# Antibody Recognition of a Pseudomonas Spore Coat Protein U/FanG Domain

The target was a spore coat protein U/FanG domain-containing protein from Pseudomonas.

Target sequence: MTNQRLPRLECNPDTPYQMRVDGGLHGGVGEVRYMAASTGSKPIPYRLYQDAARRLPLVVDVPVSGRVPDSGTVELPLYARIERLAEVPRVGRYSDLVKVTVTW

Starting antibody Fv (VH and VL, each numbered sequentially): VH: QVQLVQSGAEVKKPGASVKVSCKASGYTSPNFIDSWVRQAPGQGIEWMGWISHYNGKTNYAQKVQGRVTMTTDRSTSTAYMDLRSLRSDDTAVYYCARSFTDSPYSSYYHLNLQVWGQGTTVTVSS VL: DVVMTQSPLSLPVTLGQPASISCRSSQSLVDSKGNNLLNWFQQRPGQSPRRLIYKASKRASGVPDRFSGSGSGTDFTLKISRVEAEDVGFYYCMQRLQSPATFGGGTKVEIK

Predicted structure:
Amino acid sequence: MTNQRLPRLECNPDTPYQMRVDGGLHGGVGEVRYMAASTGSKPIPYRLYQDAARRLPLVVDVPVSGRVPDSGTVELPLYARIERLAEVPRVGRYSDLVKVTVTW
Amino acid sequence: QVQLVQSGAEVKKPGASVKVSCKASGYTSPNFIDSWVRQAPGQGIEWMGWISHYNGKTNYAQKVQGRVTMTTDRSTSTAYMDLRSLRSDDTAVYYCARSFTDSPYSSYYHLNLQVWGQGTTVTVSS
Amino acid sequence: DVVMTQSPLSLPVTLGQPASISCRSSQSLVDSKGNNLLNWFQQRPGQSPRRLIYKASKRASGVPDRFSGSGSGTDFTLKISRVEAEDVGFYYCMQRLQSPATFGGGTKVEIK
């Protein structure tokens, strides 16, 4: 799985902001989300993280907070990781869709 | 908004250690570093070092190098400053201060000090 | 380390009158984009510092417009256009271009 750069905020320095990410389309809760294939195969669990090292999880619907730095810009990238599976999943294209909300 | 809350005042004897905590409200993005500074009674502000919660990297002022350890606990969003082998001239108010960054992977840390904790008084007396 | 020198050390002012605090650095504080990486902080009696000015001249959020910063390179000034009673306290400049960040020695503002 590859990571994507999603939200980029431009705002006056010192402005407080929050970001939250929903549980996606397949019943994500806590630290775990799911991607599914159109074929109805068993969904594959995955996690989202705030960092490339995947040490800072994004908990479903729990906001993370910060302030805009002196540059006026903030990058809030999301990184996915699929956990090692006990079973080999069926061949197919697995996907999910999450809503990212940034407020300021 | 992000608030930094520090642990309470400490009274210590020379030779002891002190560990000051600094807890951020709620979950925070990784776009920051935390600095520790201190202010002796009637004196100006002295920078002690910074720590990144993201990767645990630290940078310590030479004056306290070897006596200070800065750590974080990601599960509690708390930074710690541990100062060992205390002397009377370590008596000060200790502050944590947060500098926000534009990228979680910045290799260069600009110390903006945008948010400050309330301070922790540490008194070292025999 | 970059040495930051403030003057005056003590600044008695009359309410409603202007005040001016000088800060000089031992090295230029201009970054590659032309920004002057100089902050000003206010510390009221018994309180933690708060940031007033960043990039030499820009007011931080929530700072009254009677505070202004100016200067470039090595010479910087904080001005209070009309001093109010709540402006009593210590003021510090800080450079953040070079590691380690360093502070000026402070200026005490008091009402005479």
């Amino acid at each position: 799985m590859t990571n994507q750069r999603l939200p980029r905020l431009e705002c006056n320095p010192d402005t407080p902001y929050q970001m939250r990410v929903d549980g996606g389309l397949h019943g994500g809760v806590g630290e775990v989300r799911y991607m599914a294939a159109s074929t109805g195969s068993k969904p594959i669990p995955y996690r989202l993280y705030q960092d490339a090292a995947r040490r800072l999880p994004l908990v479903v619907d729990v906001p993370v907070s910060g302030r805009v730095p002196d540059s006026g810009t903030v990058e809030l990238p999301l990184y996915a990781r699929i956990e090692r599976l006990a079973e080999v999943p069926r061949v197919g294209r697995y996907s999910d869709l999450v809503k990212v909300t940034v407020t300021w | 908004q992000v608030q930094l809350v520090q642990s309470g005042a400490e009274v210590k004897k020379p030779g002891a250690s002190v560990k000051v905590s600094c807890k951020a409200s709620g979950y925070t993005s990784p776009n920051f570093i935390d600095s520790w500074v201190r202010q002796a009674p009637g004196q100006g502000i002295e920078w002690m070092g910074w720590i990144s919660h993201y990767n645990g990297k630290t940078n310590y002022a030479q004056k306290v190098q070897g006596r200070v350890t800065m750590t974080t606990d990601r599960s509690t969003s708390t930074a710690y400053m541990d100062l060992r082998s205390l002397r009377s001239d370590d008596t000060a108010v200790y502050y944590c201060a947060r500098s926000f960054t534009d990228s979680p992977y910045s290799s260069y840390y600009h110390l903006n000090l945008q948010v400050w904790g309330q301070g922790t008084t540490v008194t070292v007396s025999s | 380390d970059v040495v930051m020198t403030q003057s005056p050390l003590s600044l008695p002012v009359t309410l409603g009158q202007p005040a001016s605090i000088s800060c000089r650095s031992s090295q230029s504080l201009v970054d590659s984009k032309g920004n002057n990486l100089l902050n000003w902080f206010q510390q009221r009696p018994g309180q933690s510092p708060r940031r007033l000015i960043y990039k030499a001249s820009k007011r931080a959020s929530g700072v009254p417009d009677r505070f202004s910063g100016s200067g470039s390179g090595t010479d910087f000034t904080l001005k209070i256009s009309r001093v109010e009673a709540e402006d009593v306290g210590f003021y510090y400049c800080m450079q953040r271009l070079q590691s380690p960040a360093t502070f000026g020695g402070g200026t005490k503002v008091e009402i005479k």

All structures and effects on binding came from computational prediction and were not measured.

## 1. VH T101G

The replacement T101G in CDR-H3 was predicted to be very harmful relative to the starting design, which remained the reference. VH Thr101 had only grazed target Pro69, yet with glycine the antibody could not be placed reliably. The branched threonine may have restrained the loop, which glycine would leave more flexible.

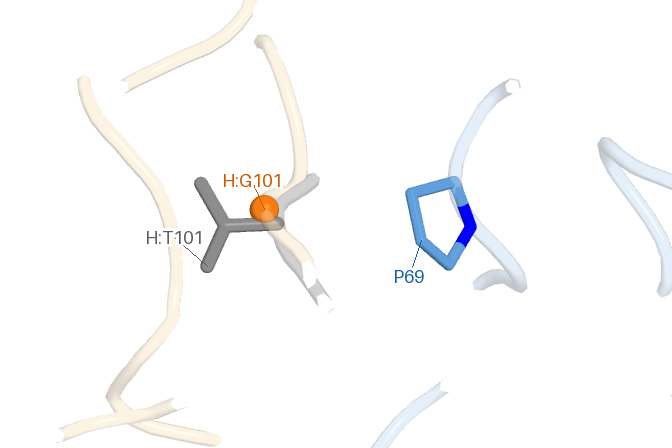
VH T101G beside target Pro69, with the old side chain gray, the new residue orange and the target blue. Here and below, any dashes link polar atoms that lie close in one sampled model; the description keeps to bonds found in a majority of the models.

## 2. VH D102Y

The D102Y design came out far behind in the prediction. VH Asp102 had formed a main-chain hydrogen bond with the backbone of target Glu75, whereas the tyrosine design had no dependable binding mode. Since that bond needs no particular side chain, the bulky ring may have been hard to accommodate.

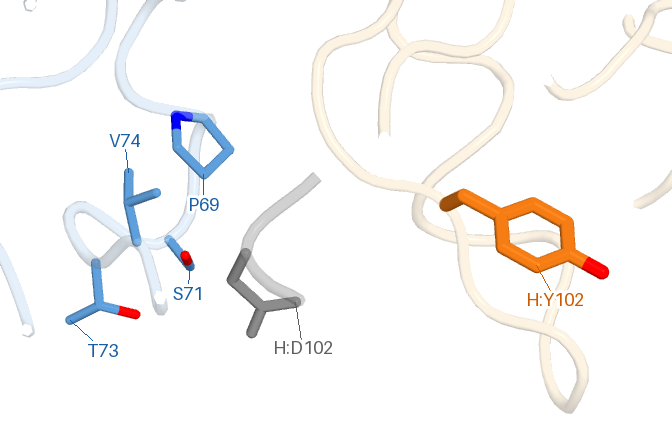
VH D102Y overlaid on the reference pose, with target Pro69, Ser71, Thr73 and Val74.

## 3. VH S103Y

S103Y was predicted to diminish binding sharply. VH Ser103 had made only glancing contact with target Glu75, and tyrosine left the complex uncertain. Crowding or a change in loop shape seemed likelier causes than losing so slight a contact.

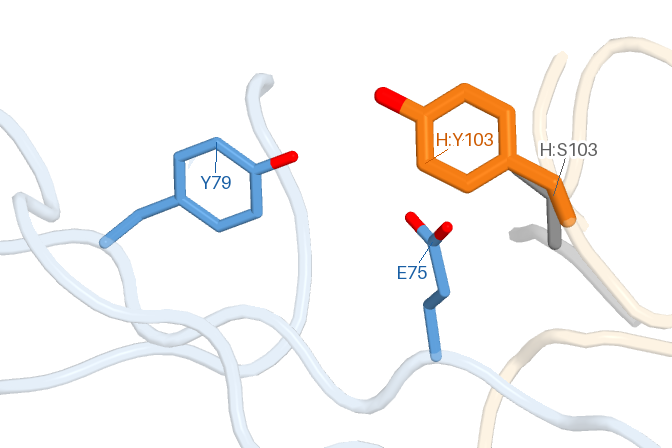
VH S103Y with target Glu75 and Tyr79.

## 4. VH Y27R

In CDR-H1, Y27R was predicted to be beneficial, and this design became the reference. VH Tyr27 had rested against target Val62 and Val64, its backbone hydrogen-bonded to that of target Ser65. Arginine kept the bond and the Val64 contact but gave up Val62, and VH Val2 lost touch with target Ser65. These contacts did not explain the gain.

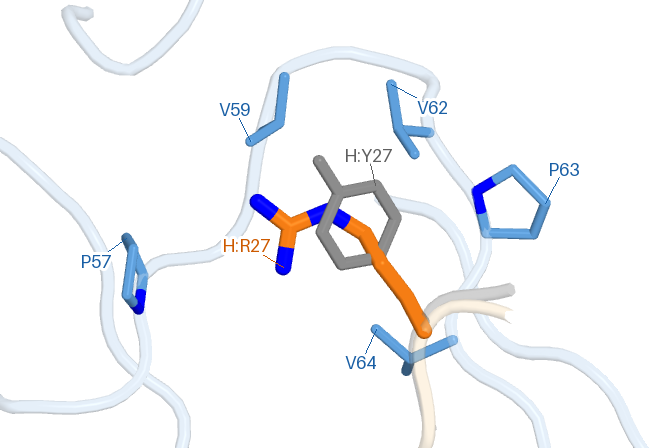
VH Y27R with target Val59, Val62, Pro63 and Val64.

## 5. VH F100L

With F100L in CDR-H3, the antibody was predicted to bind much worse. VH Phe100 had lain across target Gly66, Arg67 and Pro69, while leucine yielded no trustworthy arrangement. A flat ring can cover the backbone exposed at a glycine, a fit that leucine probably could not reproduce.

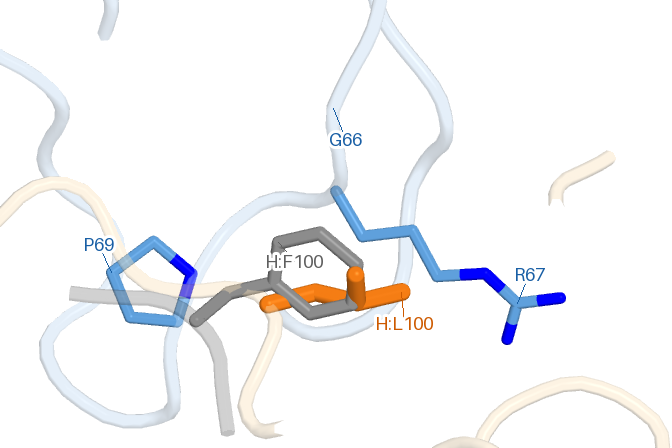
VH F100L overlaid on the reference pose, with target Gly66, Arg67 and Pro69.

## 6. VH F100V

F100V was predicted to be strongly deleterious. Valine has even less reach than leucine over the target surface from Gly66 to Pro69, and the complex was again poorly defined. Together, the two replacements suggested that hydrophobicity could not substitute for the size and shape of VH Phe100.

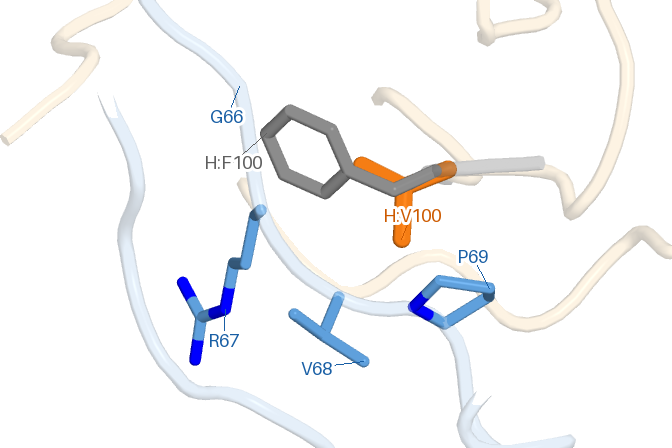
VH F100V with target Gly66, Arg67, Val68 and Pro69.

## 7. VH Q114W

The prediction put Q114W far behind the reference. VH Gln114, in CDR-H3, had hydrogen-bonded to target Asp14 and the backbone of target Val68; with tryptophan, no reliable placement emerged. The large indole presumably could not bridge these polar groups as the slender amide had.

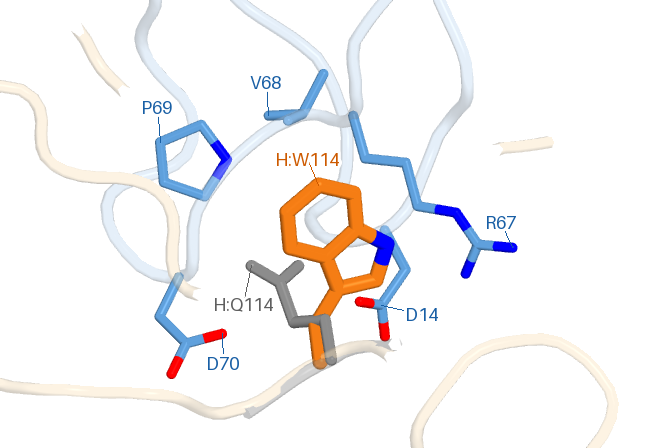
VH Q114W overlaid on the reference pose, with target Asp14, Arg67, Val68 and Asp70.

## 8. VH R27G

R27G was predicted to be harmful. Glycine preserved the backbone pairing with target Ser65 and added a hydrogen bond to that residue, but lost arginine's contact with target Val64. VH Tyr54 also parted from target Asp51. A side chain at VH position 27 therefore appeared to contribute beyond the backbone bond.

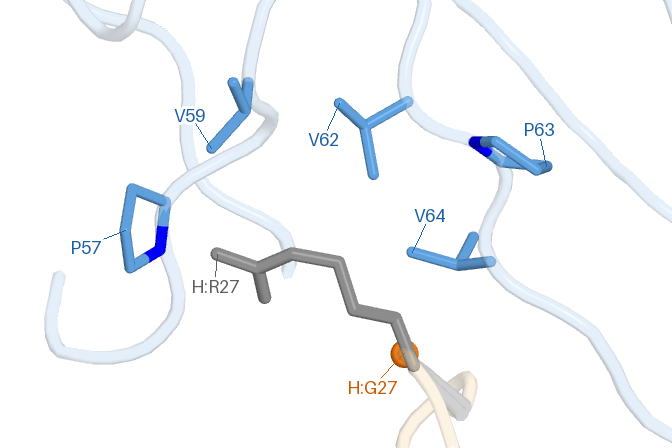
VH R27G with target Val59, Val62, Pro63 and Val64.

## 9. VH S29N

The CDR-H1 replacement S29N came out behind in the prediction. Like serine, asparagine hydrogen-bonded to target Tyr17 and paired with the backbone of target Ser65. It also leaned on Tyr17 and made a further bond to the Ser65 backbone. The added contacts left the decline unexplained, although burying an amide may have cost more than they returned.

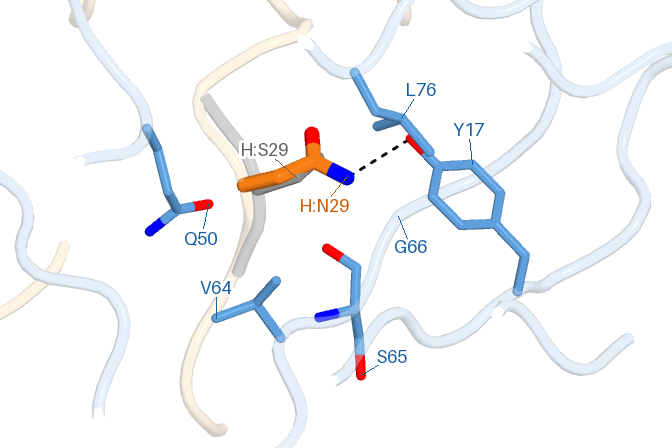
VH S29N with target Tyr17, Val64, Ser65 and Leu76.

## 10. VH D102E

D102E was predicted to be neutral and was not carried forward. Glutamate kept the backbone bond to target Glu75, hydrogen-bonded to target Ser71 and touched target Thr73, while VH Val2 regained contact with target Ser65. Its negative charge also approached that of Glu75, and repulsion may have cancelled the gains.

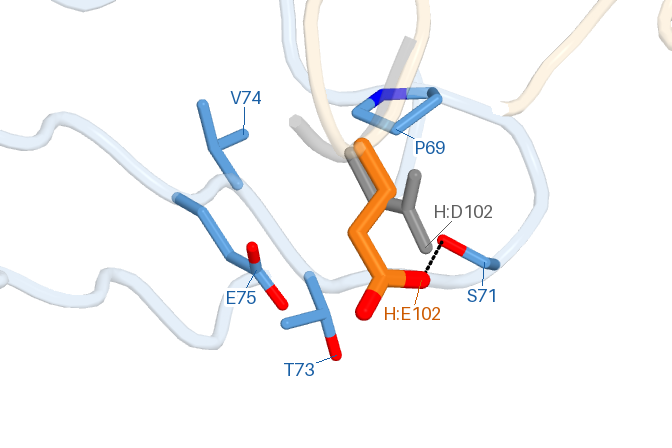
VH D102E with target Ser71, Thr73 and Glu75.

## 11. VL Y54N

In the VL framework, Y54N was predicted to diminish binding. VL Tyr54 had lain against target Pro13 and Asp70; asparagine offered only a hydrogen bond to Asp70. VH Asn112 switched from packing against that aspartate to hydrogen-bonding with it, and VL Arg51 lost its salt bridge to it. The new bonds apparently did not make up for the ring and the ion pair.

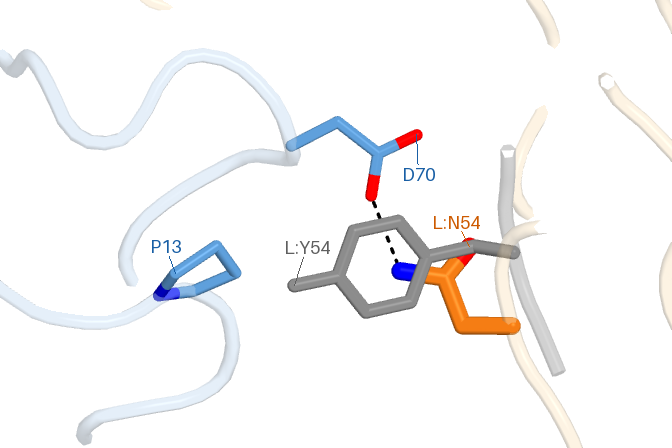
VL Y54N with target Pro13 and Asp70.

## 12. VH Y54I

Y54I in CDR-H2 was predicted to boost binding and joined Y27R in the reference. Isoleucine maintained tyrosine's contact with target Asp51 but lacked its hydrogen bond to the backbone of target Ala52. VH Tyr105 now supplied such a bond and settled against Ala52. The smaller residue may have helped by making room for this CDR-H3 tyrosine.

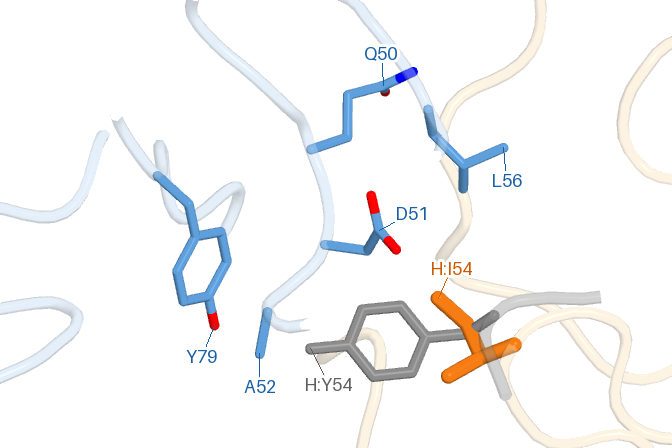
VH Y54I with target Gln50, Asp51 and Ala52.

## 13. VH P30V

The P30V design was predicted to bind worse. VH Pro30 had nestled against target Gln50 and Leu56. Valine exchanged Leu56 for target Pro77, and both its backbone and that of VH Thr28 hydrogen-bonded to Gln50. VH Ser29 and Asn31 gained packing against target Tyr17 and Val74, respectively. A decline despite these additions suggested that proline's shape or rigidity mattered.

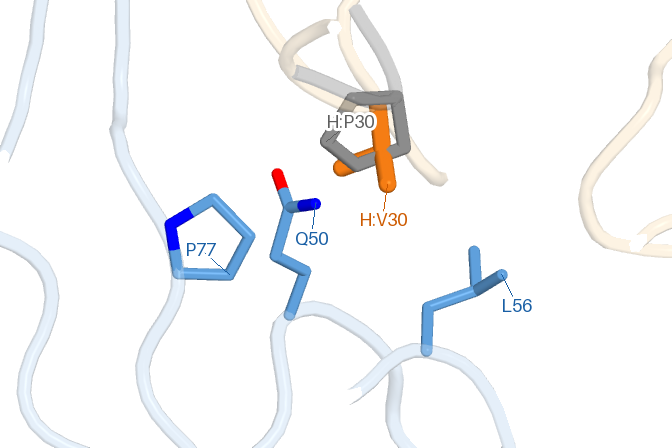
VH P30V with target Gln50, Leu56 and Pro77.

## 14. VH P30H

P30H was predicted to be highly deleterious. Histidine retained contact with target Leu56 but traded packing against target Gln50 for a backbone hydrogen bond. VH Thr28 again bonded to Gln50, and VH Ser29 pressed against target Tyr17. Neither histidine nor valine fitted against both of proline's partners or shared its backbone constraint, which may explain both losses.

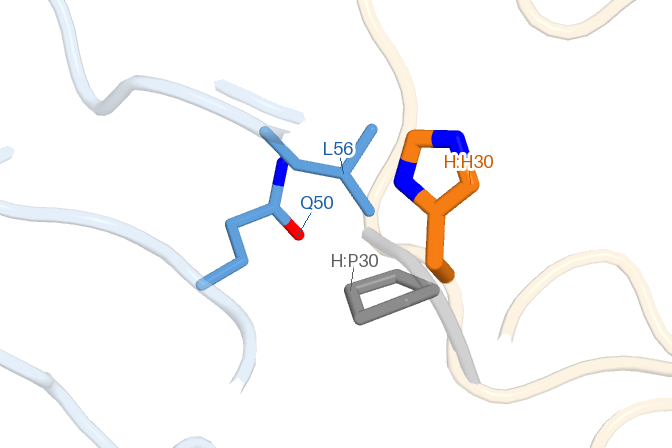
VH P30H with target Gln50 and Leu56.

## 15. VH S29T

S29T came out ahead in the prediction and was added to the reference. Threonine preserved serine's hydrogen bonds to target Tyr17 and Ser65 while fitting against target Tyr17, Val64 and Leu76. The VH Thr28 backbone also bonded to target Gln50. That bond and the Tyr17 packing had appeared in unsuccessful designs too, so the likelier benefit was the added methyl group filling a hydrophobic niche while the hydroxyl stayed engaged.

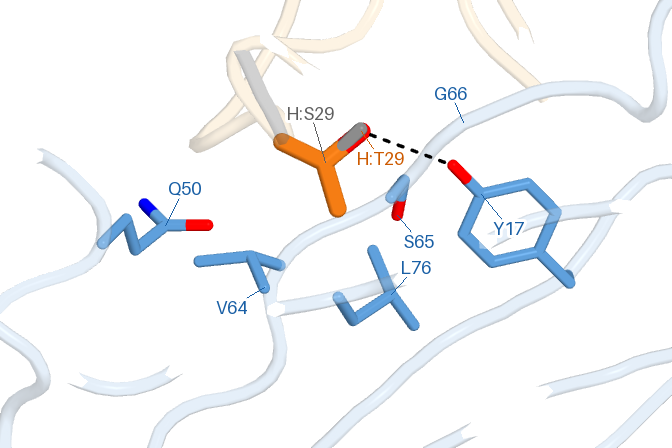
VH S29T with target Tyr17, Val64, Ser65 and Leu76.

## 16. VH Y105E

Y105E in CDR-H3 was predicted to be harmful and was set aside. VH Tyr105 had touched target Ala52 and hydrogen-bonded to its backbone, whereas glutamate made no lasting target contact. The shorter, charged side chain probably suited this spot poorly, since it lacks both the ring and a hydrogen-bond donor.

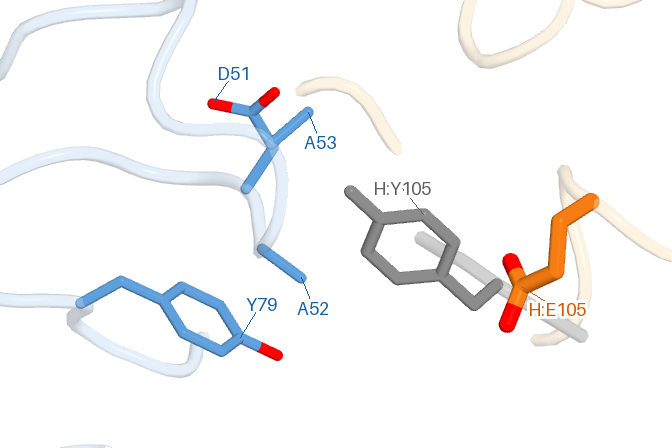
VH Y105E with target Asp51, Ala52, Ala53 and Tyr79.

## The final design

The best design combined VH Y27R, S29T and Y54I. It was predicted to bind far better than the starting antibody, and its interface was modelled with confidence.

Final sequence: VH: QVQLVQSGAEVKKPGASVKVSCKASGRTTPNFIDSWVRQAPGQGIEWMGWISHINGKTNYAQKVQGRVTMTTDRSTSTAYMDLRSLRSDDTAVYYCARSFTDSPYSSYYHLNLQVWGQGTTVTVSS VL: DVVMTQSPLSLPVTLGQPASISCRSSQSLVDSKGNNLLNWFQQRPGQSPRRLIYKASKRASGVPDRFSGSGSGTDFTLKISRVEAEDVGFYYCMQRLQSPATFGGGTKVEIK

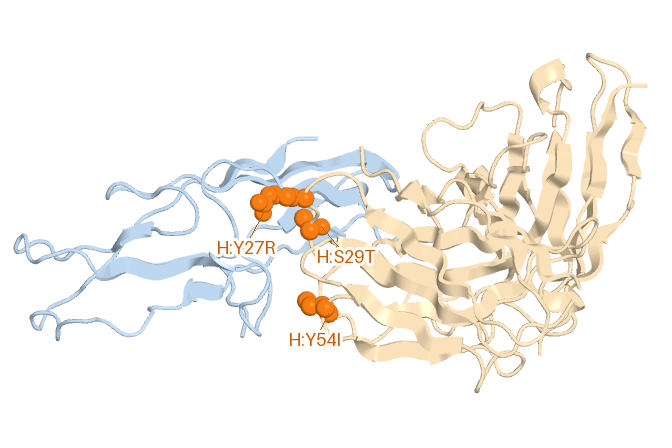
The final complex, with the target pale blue, the antibody pale orange and the replaced side chains as orange spheres.

## What the target wanted from a binder

The predictions favored backbone pairing with the target's strands, from VH positions 27 and 29 to target Ser65 and from VH position 102 to target Glu75. In CDR-H1 they preferred arginine over tyrosine or glycine at 27, threonine's hydroxyl and methyl at 29, and proline at 30.

In CDR-H3 they favored an aromatic ring at 100 over target Gly66 to Pro69, and an amide at 114 between target Asp14 and Val68. Around target Asp51 and Ala52, aliphatic VH Ile54 with aromatic VH Tyr105 fared best. Target Asp70 was served by the ring of VL Tyr54 and by salt bridges from VL Arg51 and Arg96, although these arginines were never varied.

The predictions most disfavored glycine at VH 101, aliphatic residues at VH 100, and bulky aromatic rings at VH 30, 102, 103 or 114, while either acidic residue was tolerated at VH 102. Extra hydrogen bonds alone were a poor guide to better predicted binding.